Mutating a minibinder against a bacterial S9 peptidase

The target is a bacterial peptidase S9 prolyl oligopeptidase catalytic domain-containing protein.

Target sequence: MAHDVKMLIEQLLCEGQLFDVGGCPAFLIMPAGKAESSPSPWVWYAPTKLADHPSPDHAWMFRQFLEAGFAIAGVDVGESYGNPQGRAVYAAFYETLCAQYGLSERACLFPQSRGGLMLYNWASEHARCVACIAGIFPVGDLRSYPGLKTACGAYGMSEDELAACLPEHNPVDRLAPLAKAGVPILHLHGDSDTVVPIEQNSGELARRYSKLGGTMELLIVPGKGHEIIPEFFECQALVDFVIRHAG

Starting binder sequence: MILLFRFEYDPDTDEITVTIINLDDGDEVEVVIDLDDPDSEVVVDRSGLRIEIDLDDEGRLRPRPTRTSV

Predicted complex (target, then binder):
């Protein structure tokens, strides 16, 4: 069911496509206008659940990207929590978009909430393919969200087994390749978020990324939590960051 | 109101300088976080960066909780 993505595409008045990669449904929204000979810059949005995310709540921000000439895409890997199978679909999705749809080999990653687990885990293995990461309260730590007890089934592991291999699966523990590649990162986060607490996610990520020599900024919205509000979803500073760092 | 936090790490001192900018008016402050000192004036949770923001009556940023009168 792709109701919310179809509504969003209609609202944006742009060419949108639904297709499959690796048995997973995907979307692509192309900016209006003539096809370019050079690769299109693009925003990779996660989490994609076509009935649910992205939705009309993203219309303002996606319009800004599309008007700047960016394509926007995502693929629904289910409740992967960043697991290896979801990452394999992500790799195939990236190859398809670059090879068949002419998108830039350096994607701008847009993780929202649990999409942080998905995009960061792929990005840590493909740092040269990443122009920048711009997120809205993205999850950086499986222990914070959804918790190892909830996540371990998606990894085919017990809770204790997943805990023992966090360096291979936990975003805040895997930042070194991104820092070495010089990937700029921006997170937008409320300091009162009880679903994705800032201190365990954006704050800890900023601390670790800075220690690794990486460049990171936080846009903090005081007194706000895990909310669908204009301060998060109509933030010009986040849009400007993506446009500035486009590959 | 949105606050921009920028981070610069000094490997010689194991400190992070956080530049905090109020995007509404451009007010800017710097806070130095000593990662080796759990009693640092600006508290950083050892598991993550916890940033507390104190604003005066005019909405200007303060880098730390105020302990003395201005």
């Amino acid at each position: 069911m792709a109701h919310d993505v179809k509504m969003l595409i209609e609202q944006l008045l742009c060419e949108g496509q639904l297709f499959d990669v690796g048995g997973c449904p995907a979307f692509l929204i192309m900016p209006a206008g003539k096809a370019e000979s050079s690769p299109s810059p693009w925003v990779w949005y996660a989490p994609t659940k076509l009935a649910d995310h992205p939705s009309p709540d993203h219309a303002w921000m996606f319009r800004q990207f599309l008007e700047a000439g960016f394509a926007i895409a995502g693929v629904d890997v289910g409740e992967s929590y960043g697991n290896p199978q979801g990452r394999a679909v992500y790799a195939a999705f990236y190859e398809t978009l670059c090879a068949q749809y002419g998108l830039s080999e350096r994607a701008c990653l847009f993780p929202q909430s649990r999409g942080g687990l998905m995009l960061y885990n792929w990005a840590s293995e493909h740092a040269r393919c990443v122009a920048c990461i711009a997120g809205i309260f993205p999850v950086g730590d499986l222990r914070s969200y959804p918790g190892l007890k909830t996540a371990c089934g998606a990894y085919g592991m017990s809770e204790d087994e997943l805990a023992a291999c966090l360096p291979e699966h936990n975003p805040v523990d895997r930042l070194a390749p991104l820092a070495k590649a010089g990937v700029p990162i921006l997170h937008l986060h409320g300091d009162s978020d009880t679903v994705v607490p800032i201190e365990q996610n954006s704050g800890e990520l900023a601390r670790r990324y800075s220690k690794l020599g990486g460049t990171m900024e936080l846009l903090i919205v005081p007194g706000k939590g895990h909310e669908i509000i204009p301060e998060f979803f109509e933030c010009q500073a986040l849009v400007d960051f993506v446009i500035r760092h486009a590959g | 109101m949105i606050l921009l936090f920028r981070f610069e790490y000094d490997p010689d001192t194991d400190e992070i300088t956080v530049t905090i900018i109020n995007l509404d008016d451009g007010d800017e402050v710097e806070v130095v976080i000593d990662l080796d000192d759990p009693d640092s004036e600006v508290v950083v949770d050892r598991s993550g960066l916890r940033i507390e923001i104190d604003l005066d009556d005019e909405g200007r940023l303060r880098p730390r909780p105020t302990r003395t009168s201005v």

All structures here, and all verdicts on whether binding rises, falls or holds, are computed rather than measured.

Binder Leu3 makes a backbone hydrogen bond with target Ile220 and rests against Pro222. Does L3Y compromise binding relative to the starting design?

Prediction: Yes, it does. Tyrosine keeps both interactions, so the contacts do not explain the loss. The starting design remains the current lead.

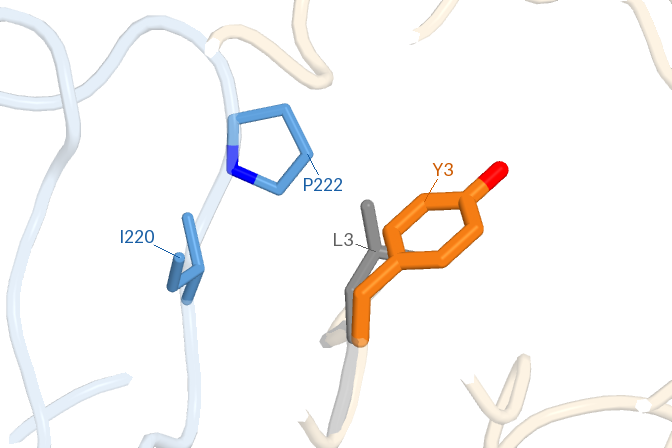
L3Y beside target Ile220 and Pro222, with the old side chain gray, the new one orange and target residues blue. Dashes in these pictures mark polar contacts in a single prediction; only those that persist from model to model count as bonds in the text.

Binder Leu49 has no steady contact with the target. How does L49N affect the thermodynamic favourability of binding?

Prediction: It goes down. Asparagine makes no lasting contact either, and a polar group here may disturb the binder's own packing.

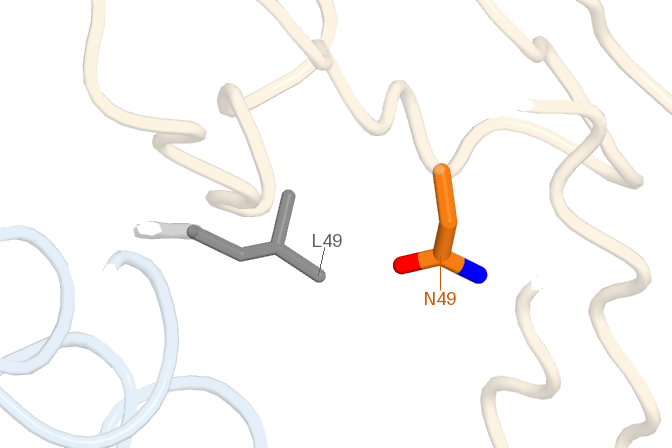
L49N, with the old binder overlaid on the new pose and no target residue near enough to draw.

Binder Phe7 lies against target Ala206 and Leu218. Might the F7V mutant be expected to bind more poorly?

Prediction: Yes, far poorer binding is expected. The binder can no longer be placed reliably. Valine is probably too short to fill this hydrophobic patch.

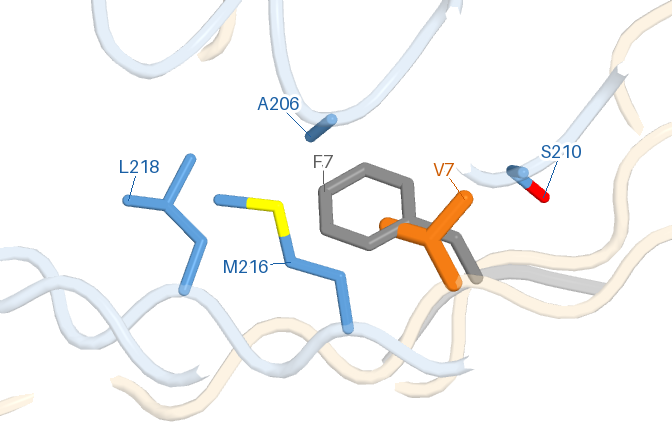
F7V with target Ala206, Ser210, Met216 and Leu218.

Binder Phe5 pairs its backbone with target Leu218 and leans on Ile220. If the current lead acquires F5Y, which way would binding move?

Prediction: Upward, most likely, and this mutant becomes the current lead. Tyrosine preserves both interactions. Its hydroxyl has no evident target partner, leaving the gain unexplained.

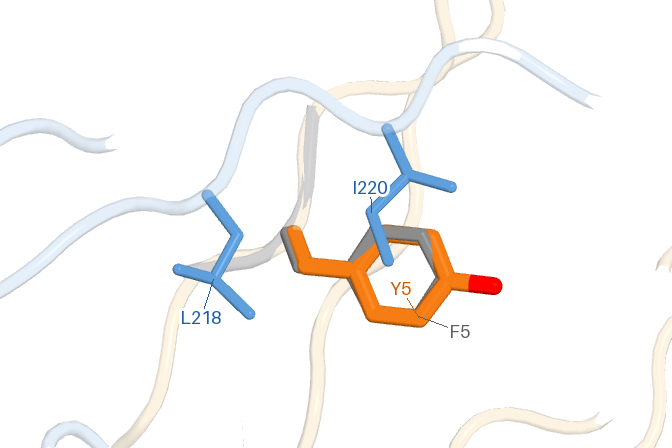
F5Y with target Leu218 and Ile220.

Binder Arg6 forms a salt bridge with target Glu217, binder Phe7 touches target Ala206 and Leu218, and binder Thr66 has no stable target contact. Do R6L, F7H and T66L together compromise binding?

Prediction: Yes, severely. Leu6 touches target Glu217 without a salt bridge, His7 keeps only target Ala206, and Leu66 stays unengaged. Binder Asp14 loses its salt bridge to target Lys211, although binder Tyr5 and Leu49 gain packing against target Leu218 and Arg207, respectively. Lost charge pairing and a more polar ring could both contribute.

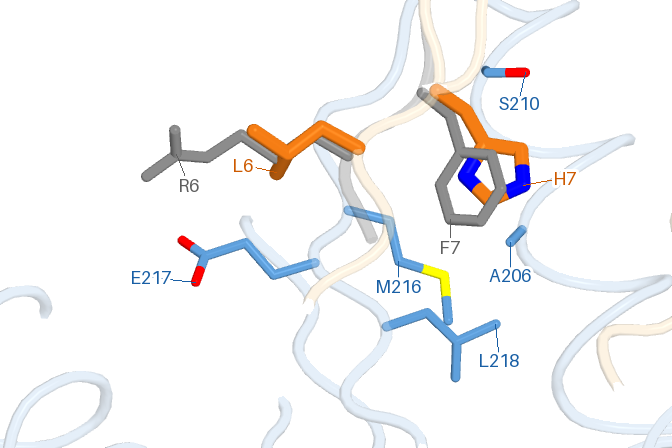
F7H and R6L with target Ala206, Glu217 and Leu218.

Binder Tyr5 engages target Leu218 and Ile220, binder Arg60 lies along target Glu199, Gln200 and Glu204, and binder Pro63 meets target Ile198 and Ile220. How do Y5N, R60Y and P63T affect the favourability of binding?

Prediction: It drops sharply. Asn5 adds a hydrogen bond and packing to target Leu218 but leaves Ile220. Tyr60 loses target Glu199, Thr63 only grazes the target, and binder Leu35 leaves target Lys211. Poorer cover of the two target isoleucines is a plausible cause, though no mutation is isolated.

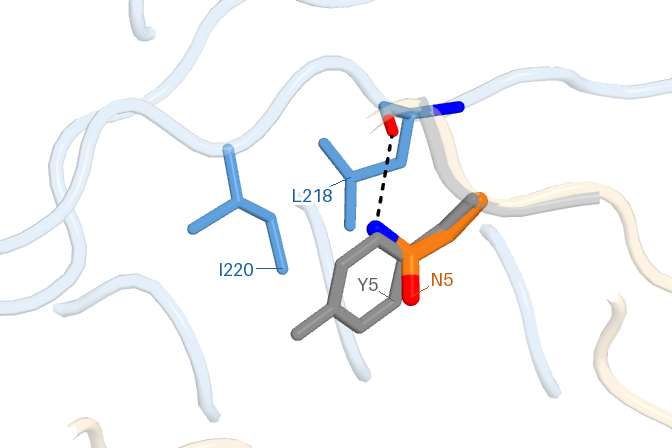
Y5N with target Leu218 and Ile220.

In the current lead, Arg60 still contacts target Glu199, Gln200 and Glu204. Might the R60L mutant bind more poorly?

Prediction: Yes, it should bind much more poorly. Leucine finds no steady target contact. In this background, arginine's reach and positive charge probably suit the acidic patch.

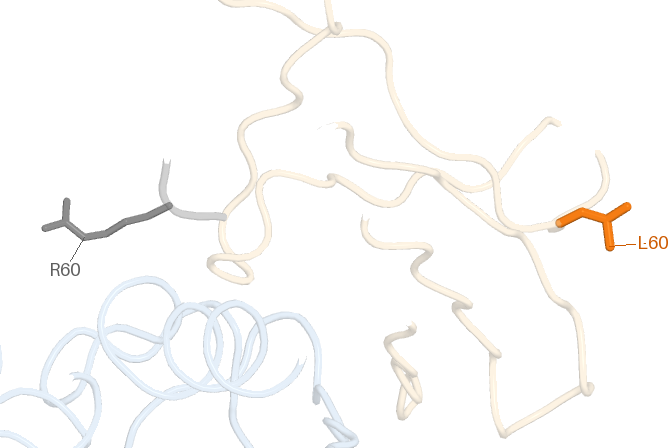
R60L, with the old binder overlaid on the new pose and no target residue within drawing range.

Binder Leu35, in a loop, sits against target Arg207 and Lys211. Were the current lead to acquire L35F, where would binding go?

Prediction: Steeply downward, most likely. Phenylalanine keeps only target Arg207. The rigid ring may fit less well against these long helical side chains.

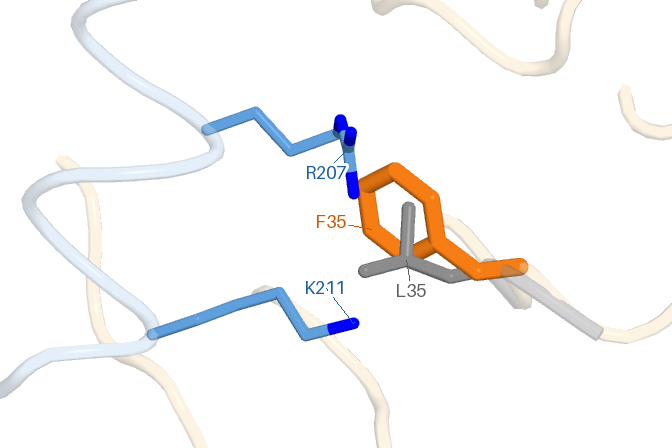
L35F with target Arg207 and Lys211.

Binder Leu61 only brushes target Glu199, Gly203 and Arg207. Does L61I compromise binding?

Prediction: No, it is an improvement, and L61I joins F5Y in the current lead. Isoleucine settles against target Arg207, while binder Leu35 loses target Lys211. Branching nearer the backbone may fit the target helix better.

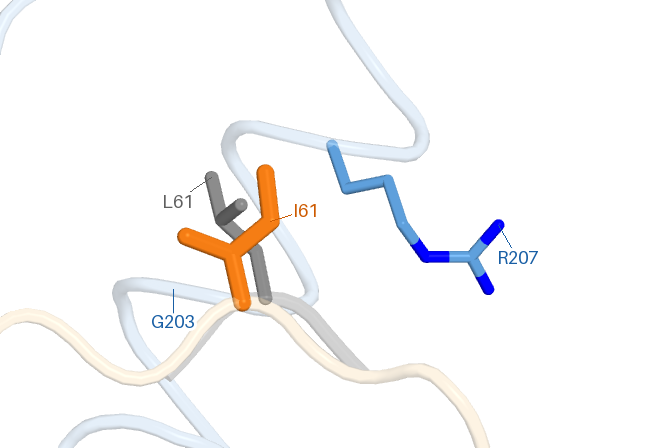
L61I with target Gly203 and Arg207.

Binder Arg60, now next to Ile61, contacts target Glu199, Gln200 and Glu204. How does R60L affect the favourability of binding in this setting?

Prediction: It falls a long way. No dependable bound arrangement emerges, again suggesting that the positive charge matters in these surroundings.

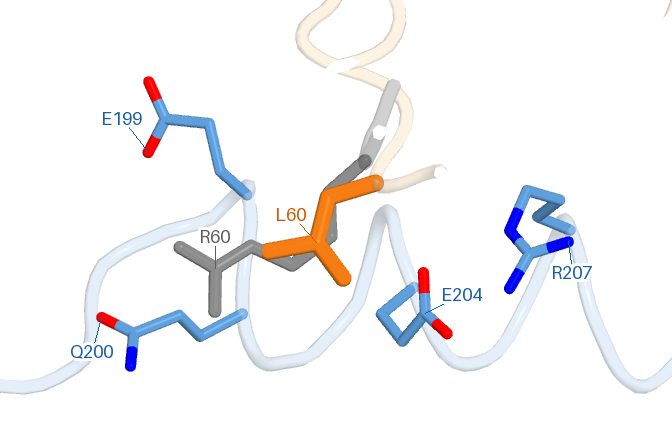
R60L with target Glu199, Gln200, Glu204 and Arg207.

Binder Tyr5 bonds to the backbone of target Leu218 and touches Ile220. Might the reversion Y5F be expected to weaken binding?

Prediction: Yes, greatly. Phenylalanine keeps both interactions and adds packing against target Leu218. Binder Pro63 loses target Ile198, and binder Asp56 moves away from target Glu199. The hydroxyl may help position the binder, but these shifts hardly explain so large a loss.

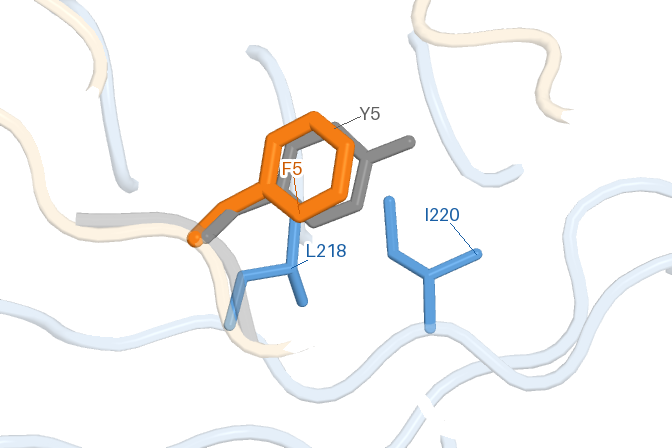
Y5F with target Leu218 and Ile220.

Binder Tyr5 and Phe7 together engage target Ala206, Leu218 and Ile220, while binder Ile61 meets target Arg207. With Y5M, F7Q and I61H, which way would binding move?

Prediction: Far downward, most likely. Met5 keeps the backbone bond and touches target Leu218 and Ile220, but Gln7 merely skims the surface and His61 disengages. Binder Asp14 loses its salt bridge, and binder Ile16 and Leu35 leave target Arg207, though binder Met1 gains target Pro222. Together, the mutations seem to loosen the hold on the target helix.

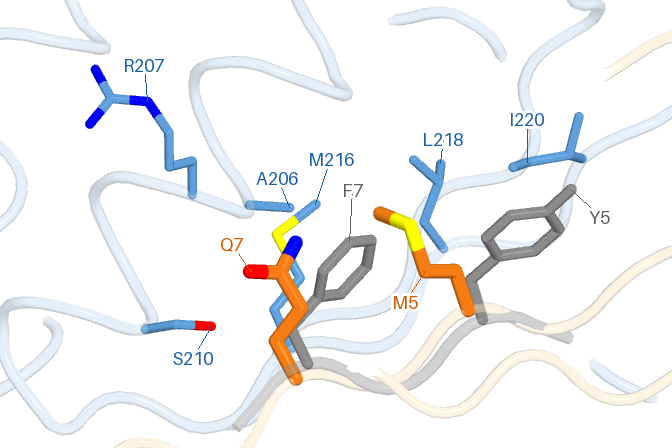
Y5M and F7Q with target Ala206, Arg207, Leu218 and Ile220.

Binder Asp56 sits near the similarly charged target Glu199, binder Arg60 contacts target Glu199, Gln200 and Glu204, and binder Pro63 touches target Ile198 and Ile220. Do D56I, R60L and P63F together compromise binding?

Prediction: No, they improve it, and all three enter the current lead. Ile56 rests on target Glu199, Leu60 keeps arginine's partners, and Phe63 adds target Gly203 and Leu218 to proline's. Binder Leu35 and Pro65 lose target Arg207 and Ile220, respectively. Removing aspartate's repulsion may make arginine dispensable, and the ring may fill more hydrophobic surface, but their contributions cannot be separated.

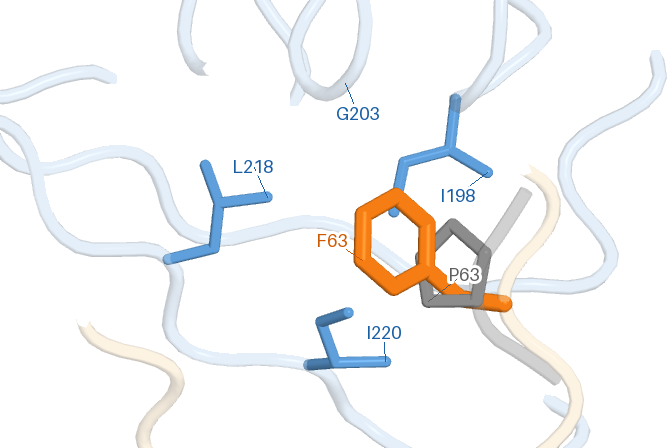
P63F with target Ile198, Gly203, Leu218 and Ile220.

Binder Phe7 covers target Ala206 and Leu218, binder Tyr9 meets target Ser210 and Lys211, and binder Arg62 touches target Glu199. How do F7T, Y9F and R62K affect the favourability of binding?

Prediction: It plunges. The binder's placement is too uncertain to assign contacts. Losing the ring at position 7 is a likely contributor, given F7V, although the other mutations may share the blame.

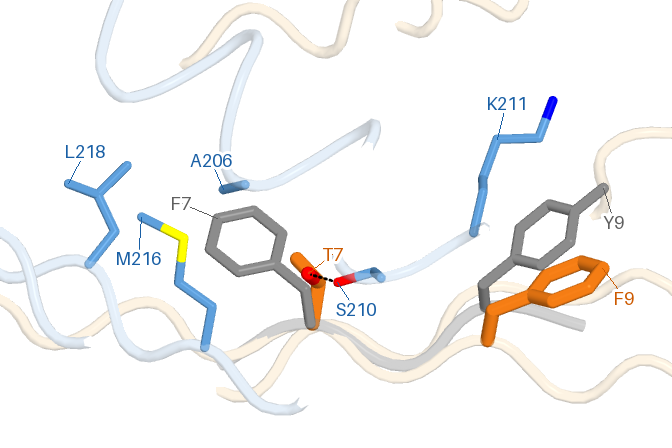
F7T and Y9F with target Ala206, Ser210, Lys211 and Leu218.

Binder Pro65 rests against target Asp191 and Pro222. Might the P65A mutant bind more poorly?

Prediction: No, binding should be similar, and the mutation is not kept. Alanine retains only target Pro222. Binder Arg62 loses target Glu199, and binder Phe63 loses target Ile198 and Gly203, suggesting that these particular contacts add little here.

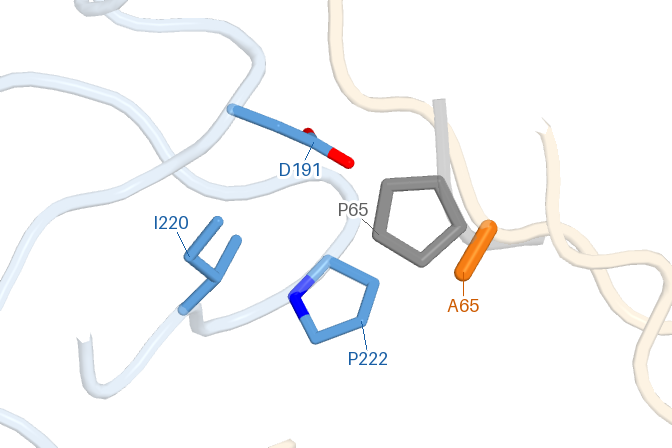
P65A with target Asp191, Ile220 and Pro222.

Binder Ile16 leans on target Arg207. If the current lead acquires I16M, which way would binding move?

Prediction: Probably nowhere, and isoleucine stays. Methionine reaches target Ser210 as well as Arg207, while binder Phe63 loses target Ile198. The gain and loss may cancel.

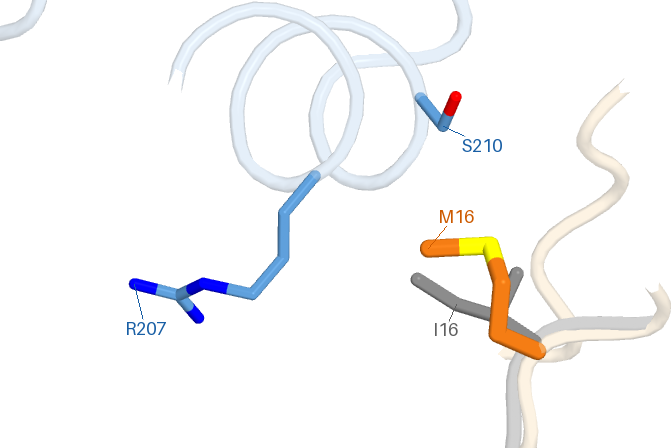
I16M with target Arg207 and Ser210.

The best design overall carries F5Y, D56I, R60L, L61I and P63F. Its interface is modelled with confidence, and it is predicted to bind far better than the starting design.

Final binder sequence: MILLYRFEYDPDTDEITVTIINLDDGDEVEVVIDLDDPDSEVVVDRSGLRIEIDLIDEGLIRFRPTRTSV

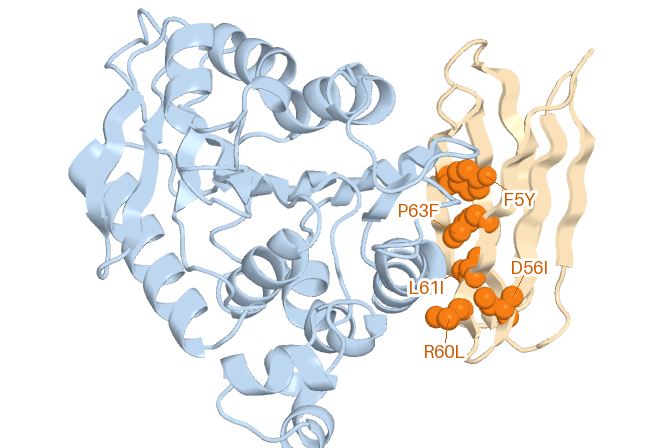
The final complex, with the target pale blue, the binder pale orange and side chains that differ from the start as orange spheres.

Against this target, the predictions favor a binder strand whose backbone pairs with target Ile220 and Leu218 through positions 3 and 5. On that strand they prefer leucine to tyrosine at 3, tyrosine to phenylalanine at 5, and phenylalanine at 7, where every mutant with a replacement fares far worse. The best design also retains salt bridges from binder Arg6 to target Glu217 and from binder Asp14 to target Lys211, though neither is tested alone.

Along the target helix, the predictions favor binder Ile61 against target Arg207, plus binder Ile56, Leu60 and Phe63 as a hydrophobic set. Binder positions 16 and 65 tolerate methionine and alanine, respectively. The changes to avoid in the binder are a small or polar residue at 7, phenylalanine at 35, asparagine at 49, and leucine at 60 without its accompanying mutations.